Mutating a minibinder against a GntR C-terminal domain protein

The target is a GntR C-terminal domain-containing protein from Lentisphaerota, possibly one domain of a longer chain. Its site is mostly helical, with nonpolar side chains alongside charged and polar ones. All structures and outcomes here are computed, and none has been measured.

Target sequence: MNLMETEMVVREYIASQDADSSQYVSERDIAERFKMNRSNSRKLLMKLEGEGLLECLPQRGYRRVDYSNTTNRTFFTVRSSIESEAARLAAERAGREDILRLMLILDDADAVLKQGELKKFPRLDGDFHRALVNASHDNMLKKLFSFIYIPTFCKSVVVEYAFGAHEAHRKIFEAVRSHDSEEAMRMVHAHIGGMITLESKIEVEQ

Starting binder, 78 residues: SYEEEIEKAFEILARVFKFMAESVKNSPNREEDFSPALEFLIFFAKKHGGFNDKQLERIERIGWKVYDDIMEEKEEEQ

Backbone model:
């Protein structure tokens, strides 16, 4: 298993843990569980900590960051604000490489959905939002995004979320490619707002 | 320079705060919706933005100033 495949498996392992669980993992635990050397395990855990997925507690190790005390409204208000500003800037600043990256992600997501491989969509969703924020070419927005997005990446989405999210991503991409800053902002805001509404419906029905 | 990077960061945050204020301006509890979001962003700015306490206090002041301006602007449009 190469390093990229190992990182994916580790991310899924960590994402599957209960956020209020008292389970901590060490560099050694990850290295042994996923058959990696300890230096690579350390680098990966530090990367995941920097991305906001993990927190390091001295003498205890790493655990998944617990965002359960942040309300869904607060959380998505913040996310919408960061990503809407990023979309505005991306419409002004995206170069050829940014546009190609977004197109490739959208093509992969289209294929994944048509083939019924829905378990792969959450990663492509994260890839799209990260690539959009990167296309803003603003270091503050990139840093804020890496801490606000990761918690929502770990949530499961229903099939309706995946197809609707993909269509929303296409509309955002078209606005960015057309240099329409206001439309890009509006499309992101509508997309994030729609996710809040769907999350509320799921919580009520369960 | 460091000072130029800090001012650029304040400008970006001010635009993010503008979106936050716009997103809650029609809420019957708009201040109660805005305040926790601002606190959340200040938490992340402190952890990863490299801002000292004086700069974080300025960020909070910018957040509330933007909020006040948006709410005043809404009232003038009515």
């Amino acid at each position: 298993m190469n390093l990229m495949e190992t990182e994916m498996v580790v991310r899924e392992y960590i994402a599957s843990q209960d956020a209020d669980s008292s389970q901590y993992v060490s560099e050694r635990d990850i290295a042994e569980r996923f058959k990696m050397n300890r230096s690579n395990s350390r680098k990966l855990l530090m990367k995941l900590e920097g991305e906001g997925l993990l927190e390091c507690l001295p003498q205890r190790g790493y655990r998944r960051v617990d965002y359960s005390n942040t309300t869904n409204r607060t959380f998505f208000t913040v996310r919408s604000s960061i990503e809407s500003e990023a979309a505005r800037l991306a419409a002004e600043r995206a170069g050829r490489e940014d546009i190609l990256r977004l197109m490739l992600i959208l093509d992969d997501a289209d294929a994944v959905l048509k083939q019924g491989e829905l378990k792969k969509f959450p990663r492509l969703d994260g890839d799209f939002h990260r690539a959009l924020v990167n296309a803003s070419h603003d270091n503050m927005l990139k840093k804020l995004f890496s801490f606000i997005y990761i918690p929502t990446f770990c949530k499961s989405v229903v099939v309706e979320y995946a197809f609707g999210a993909h269509e929303a991503h296409r509309k955002i991409f078209e606005a960015v490619r057309s240099h329409d800053s206001e439309e890009a902002m509006r499309m992101v805001h509508a997309h994030i707002g729609g996710m809040i509404t769907l999350e509320s419906k799921i919580e009520v029905e369960q | 320079s460091y000072e130029e990077e800090i001012e650029k960061a304040f400008e970006i945050l001010a635009r993010v705060f503008k979106f936050m204020a716009e997103s809650v301006k029609n809420s019957p509890n708009r201040e109660e919706d805005f305040s926790p979001a601002l606190e959340f962003l200040i938490f992340f700015a402190k952890k990863h933005g490299g801002f000292n306490d004086k700069q974080l206090e300025r960020i909070e002041r910018i957040g509330w100033k933007v909020y006040d301006d948006i709410m005043e602007e809404k009232e003038e449009e009515q």

The binder's first helix lies along target Ser81, Glu85 and Met140, while its second runs from target Arg73 toward Phe147. Each design mutates the parent, meaning the best binder so far, and is compared with it.

The first design changes alanine 37 to aspartate in the second helix, where the alanine only grazes target Thr74, Thr77 and Val78. This is predicted to boost binding. Asp37 forms a salt bridge with target Arg73, hydrogen bonds to Thr74 and rests against both threonines. A carboxylate probably suits these polar partners, which a methyl group cannot engage. Asp37 is carried forward.

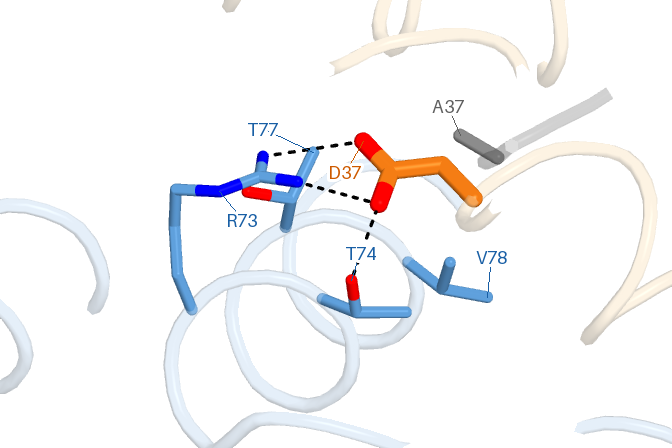
Alanine 37 to aspartate beside target Arg73, Thr74, Thr77 and Val78, with the old side chain gray, the new one orange and target residues blue. These views use one predicted model apiece and draw its polar contacts as dashes; the discussion ignores those that don't recur across predictions.

In the first helix, Leu13 makes only faint contact with target Leu144. Mutating leucine 13 to tyrosine is expected to give a weaker binder. The tyrosine reaches target Met140, but binder Phe44 loses target Tyr67 and Ile148, so the larger ring may shift how the second helix sits. Leu13 stays.

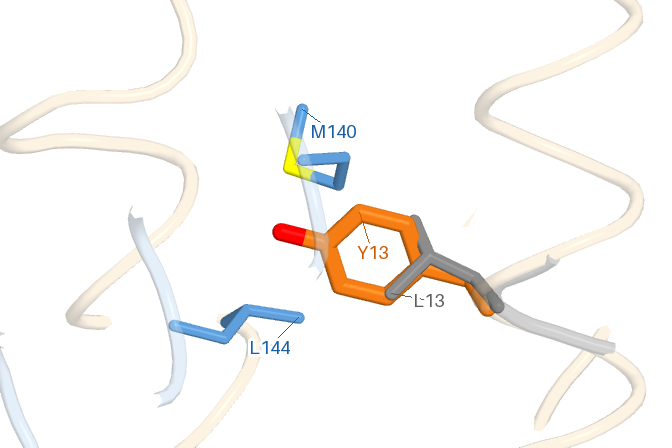
Leucine 13 to tyrosine near target Met140 and Leu144.

Next comes lysine 47 to alanine, at a second-helix position that forms a salt bridge with target Glu55. The prediction is essentially unchanged. The alanine merely brushes target Gly50, suggesting that the ion pair contributes little, perhaps because water competes for both charges. The parent is retained.

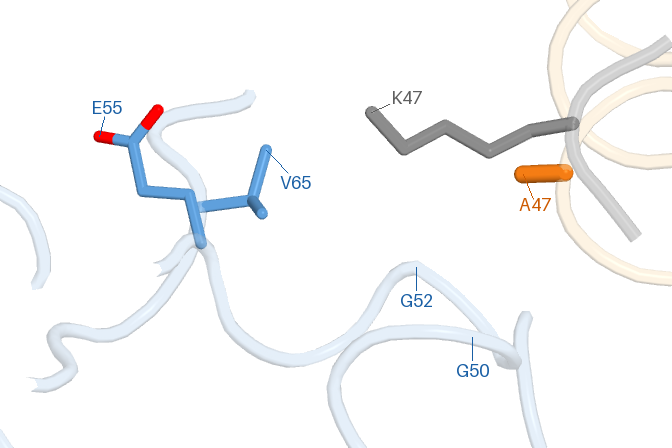
Lysine 47 to alanine, with target Gly50, Glu55 and Val65.

Phe19, in the first helix, contacts target Ser81, Ser84, Glu85 and Met185. With phenylalanine 19 to leucine, the design comes out ahead in the prediction. Leucine gives up Ser84 and keeps the others, while binder Val16 gains contact with target Glu85. A smaller nonpolar side chain may let the helix settle more comfortably. Leu19 joins the parent.

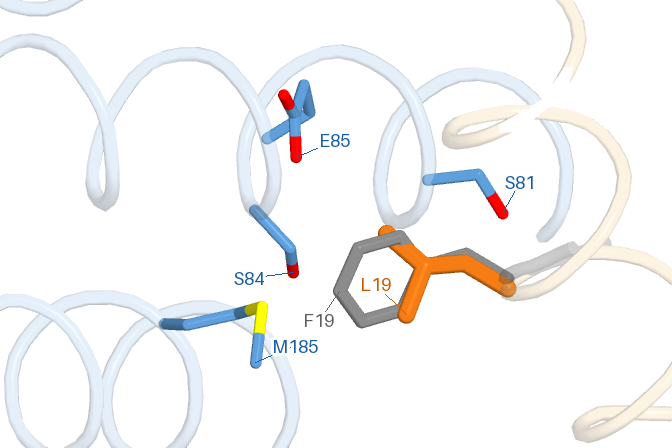
Phenylalanine 19 to leucine beside target Ser81, Ser84, Glu85 and Met185.

One design combines arginine 15 to lysine, proline 36 to serine and phenylalanine 44 to leucine. Arg15, in the first helix, forms a salt bridge with target Glu85 and lies close to the like charge of Arg88. In the second helix, Pro36 skims target Arg73 and Thr74, and Phe44 touches target Tyr67, Phe147 and Ile148.

The set is predicted to be tolerated, with no clear gain. Lys15 stays against target Glu85 without the salt bridge, Ser36 remains peripheral, and Leu44 keeps only target Phe147. Binder Asp33 gains a salt bridge with target Arg73. Gains and losses may cancel, but the individual effects cannot be separated. None of the three is kept.

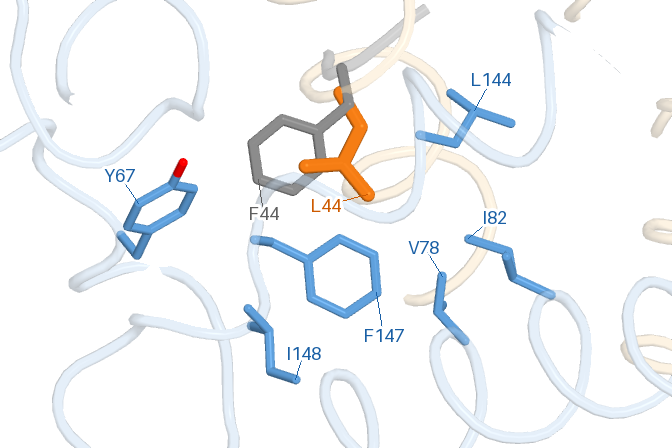
Phenylalanine 44 to leucine among target Tyr67, Val78, Phe147 and Ile148.

Another combination, all in the second helix, is phenylalanine 44 to methionine, histidine 48 to glutamate and glycine 49 to valine. Phe44 has the contacts just described, His48 leans on target Phe147, and Gly49 scarcely reaches target Met140 and Lys143.

This is expected to be a stronger binder. Met44 holds target Phe147 and Ile148, Glu48 still meets Phe147, and Val49 nestles against target Met140 and Leu144. Binder Ile12 trades target Asp138 for Glu85, Leu89 and Met140. Valine plausibly covers nonpolar surface that glycine left open, although no design isolates its effect. All three mutations are carried forward.

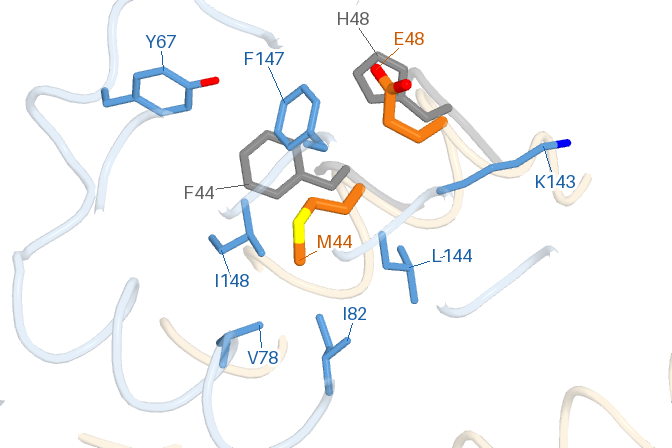
Phenylalanine 44 to methionine and histidine 48 to glutamate, near target Lys143, Leu144, Phe147 and Ile148.

Asparagine 26 to lysine alters a loop residue with no lasting target contact. Predicted binding holds about level. The lysine finds no partner either, which likely explains why the added charge matters little. Asn26 remains.

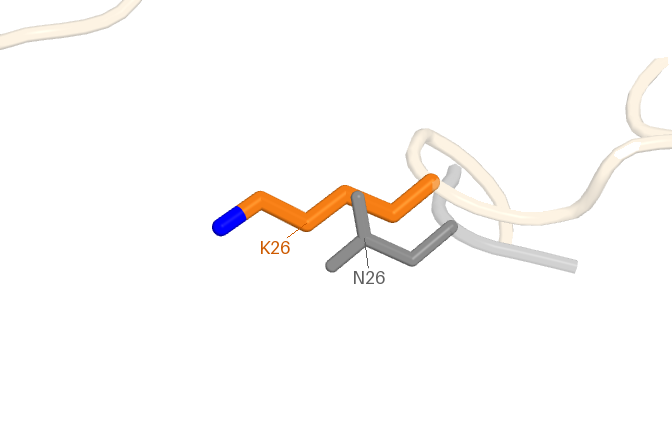
Asparagine 26 to lysine, with no target residue close enough to draw.

Ala9 sits against target Met140, early in the first helix. Changing alanine 9 to glutamine is predicted to diminish binding sharply. Glutamine still touches Met140, but farther along, binder Met20 loses its backbone hydrogen bond with target Ser81, and binder Asp33 loses its own with target Arg73. A longer, polar side chain may fit poorly against the methionine and displace the binder. Ala9 is kept.

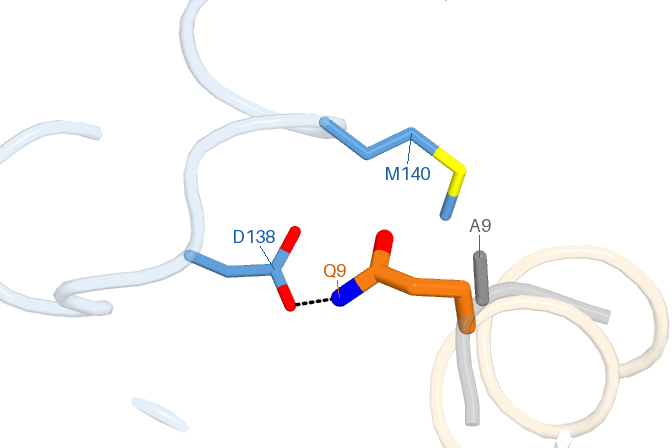
Alanine 9 to glutamine beside target Asp138 and Met140.

Aspartate 37 to asparagine revisits the residue that pairs with target Arg73 and hydrogen bonds to Thr74. The design comes out behind in the prediction. Asparagine keeps the hydrogen bond and touches target Thr77 and Val78, but the salt bridge disappears, as does the contact between binder Asp33 and target Arg73. Since the two side chains are similar in size, the negative charge appears to be what matters. Asp37 stays.

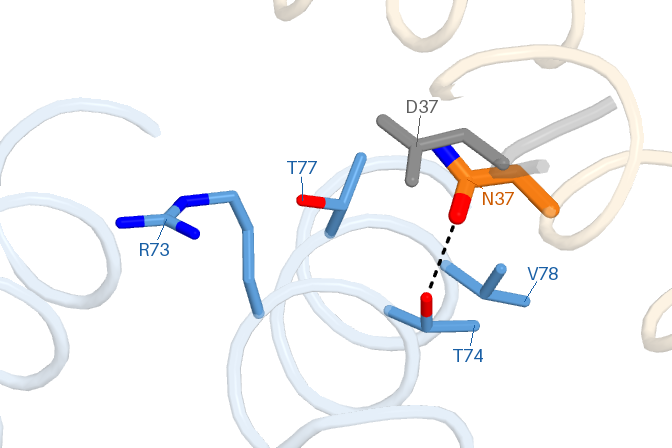
Aspartate 37 to asparagine, with target Arg73, Thr74, Thr77 and Val78.

In the third helix, Val66 has no regular contact with the target. Valine 66 to threonine is predicted to be neutral. The similarly shaped threonine also stays off the interface, and it is not adopted.

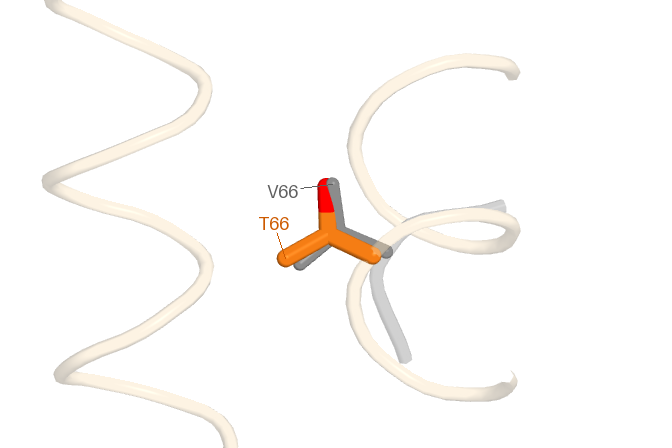
Valine 66 to threonine, with no target residue within drawing range.

Serine 27 to glutamine lengthens a loop side chain that has no stable hold on the target. The design is expected to bind about as well as the parent. Glutamine gains no hold of its own, and small contact shifts elsewhere seem to matter little. Ser27 is retained.

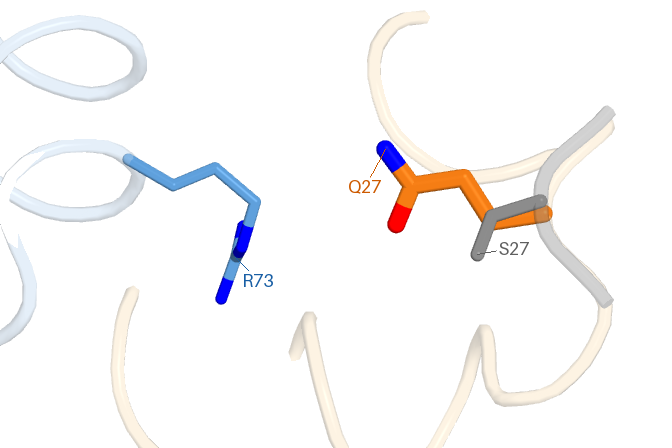
Serine 27 to glutamine near target Arg73.

Glutamate 11 to lysine reverses a charge in the first helix, at a position without a consistent target partner. This is predicted to be tolerated but brings no advantage. Lys11 is likewise unengaged, probably facing solvent, and the parent stands.

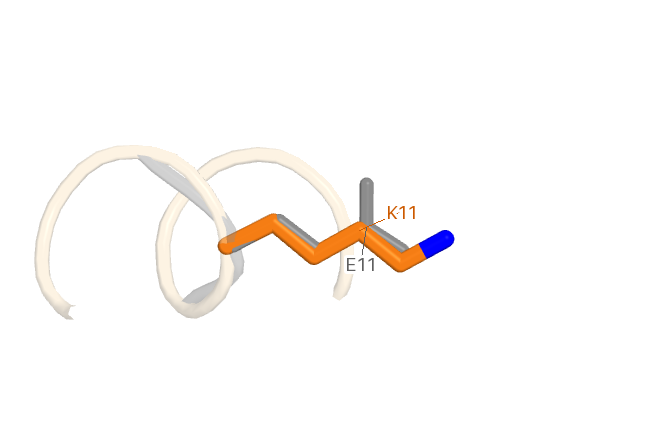
Glutamate 11 to lysine, with no target residue near enough to show.

Asp33, in the second helix, touches target Arg73 and shares a hydrogen bond with it that involves the backbone. Aspartate 33 to glutamine makes little difference to predicted binding. Both interactions survive, suggesting that they do not need a negative charge. The mutation is not kept.

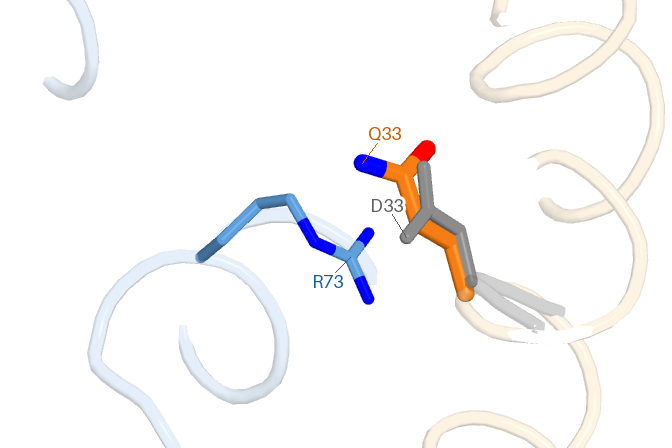
Aspartate 33 to glutamine beside target Arg73.

Aspartate 33 to asparagine puts a shorter amide at that same contact with target Arg73. It finishes level with the parent in the prediction. The contact and backbone hydrogen bond again persist, so charge seems dispensable here, unlike at position 37. Asp33 remains.

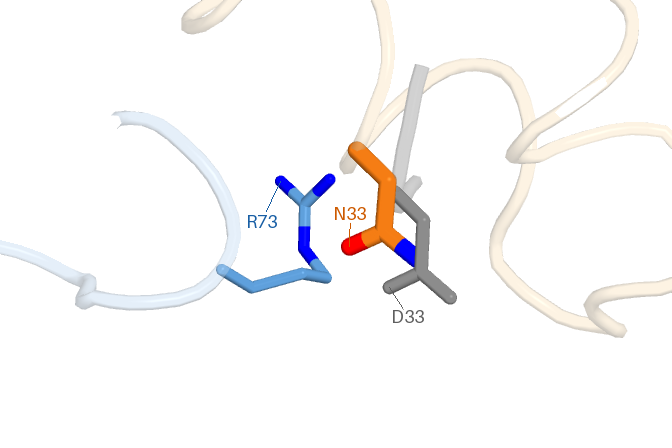
Aspartate 33 to asparagine next to target Arg73.

Isoleucine 62 to valine trims a third-helix residue that does not reliably reach the target. Expected binding is much the same. Valine also stays clear of the target, and although binder Met20 loses some contact with target Ser81, the shift appears inconsequential. Ile62 stays.

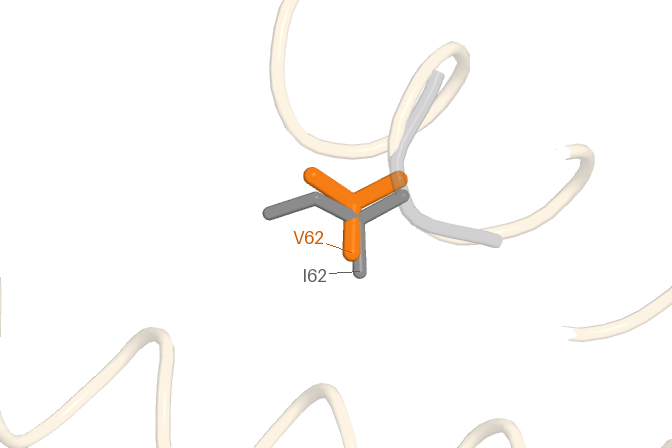
Isoleucine 62 to valine, with no target residue close enough to appear.

Arginine 15 to tyrosine replaces the side chain that bridges to target Glu85 and lies against Arg88. This is predicted to be severely damaging. The modelled binder has no reliable placement, so no new contacts can be described. Lysine was accepted in an earlier combination without the salt bridge, which suggests that the trouble is lost positive charge, a rigid ring, or both. Arg15 is kept.

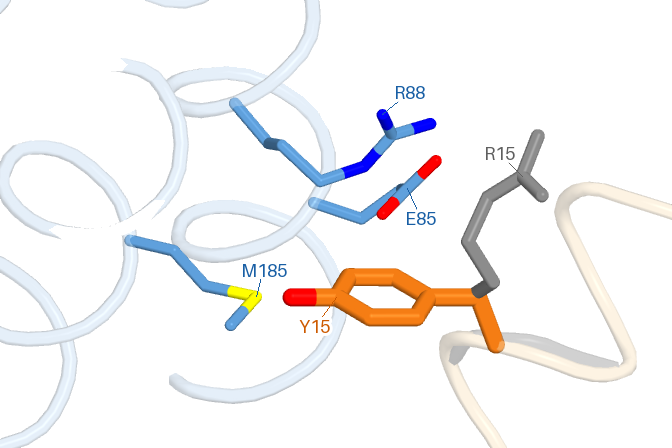
Arginine 15 to tyrosine, with the variant laid onto the parent's pose near target Glu85, Arg88 and Met185.

The best design overall carries Leu19, Asp37, Met44, Glu48 and Val49. It is predicted to bind far better than the starting binder, and its interface is modelled with confidence.

Final sequence: SYEEEIEKAFEILARVFKLMAESVKNSPNREEDFSPDLEFLIFMAKKEVGFNDKQLERIERIGWKVYDDIMEEKEEEQ

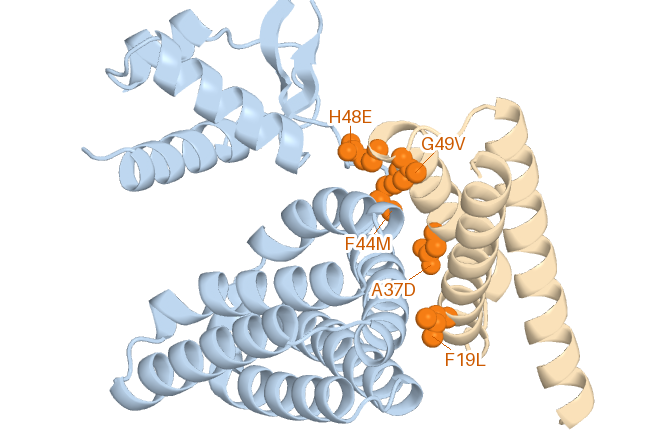
The final complex, with the target pale blue, the binder pale orange and side chains that differ from the start as orange spheres.

The predictions favor a broad nonpolar interface with well-placed charges. On the binder's first helix, Ala9, Ile12 and Leu13 cover target Met140, while Val16, Leu19 and Met20 lie along target Ser81. Position 9 appears to need a small side chain, and leucine is favored over the aromatic alternatives tried at 13 and 19. Position 15 seems to want a flexible, positive side chain beside target Glu85.

On the second helix, the predictions favor a negative charge at 37, facing target Arg73 and Thr74. Binder Phe40, never mutated here, spans a patch that includes target Tyr67, Phe75, Val78 and Ile148. Met44, Glu48 and Val49 are favored as a set against target Met140, Leu144, Phe147 and Ile148. The substitutions tried at 11, 26, 27, 33, 47, 62 and 66 make little predicted difference. The changes to avoid are glutamine at 9, tyrosine at 13 or 15, and loss of the charge at 37.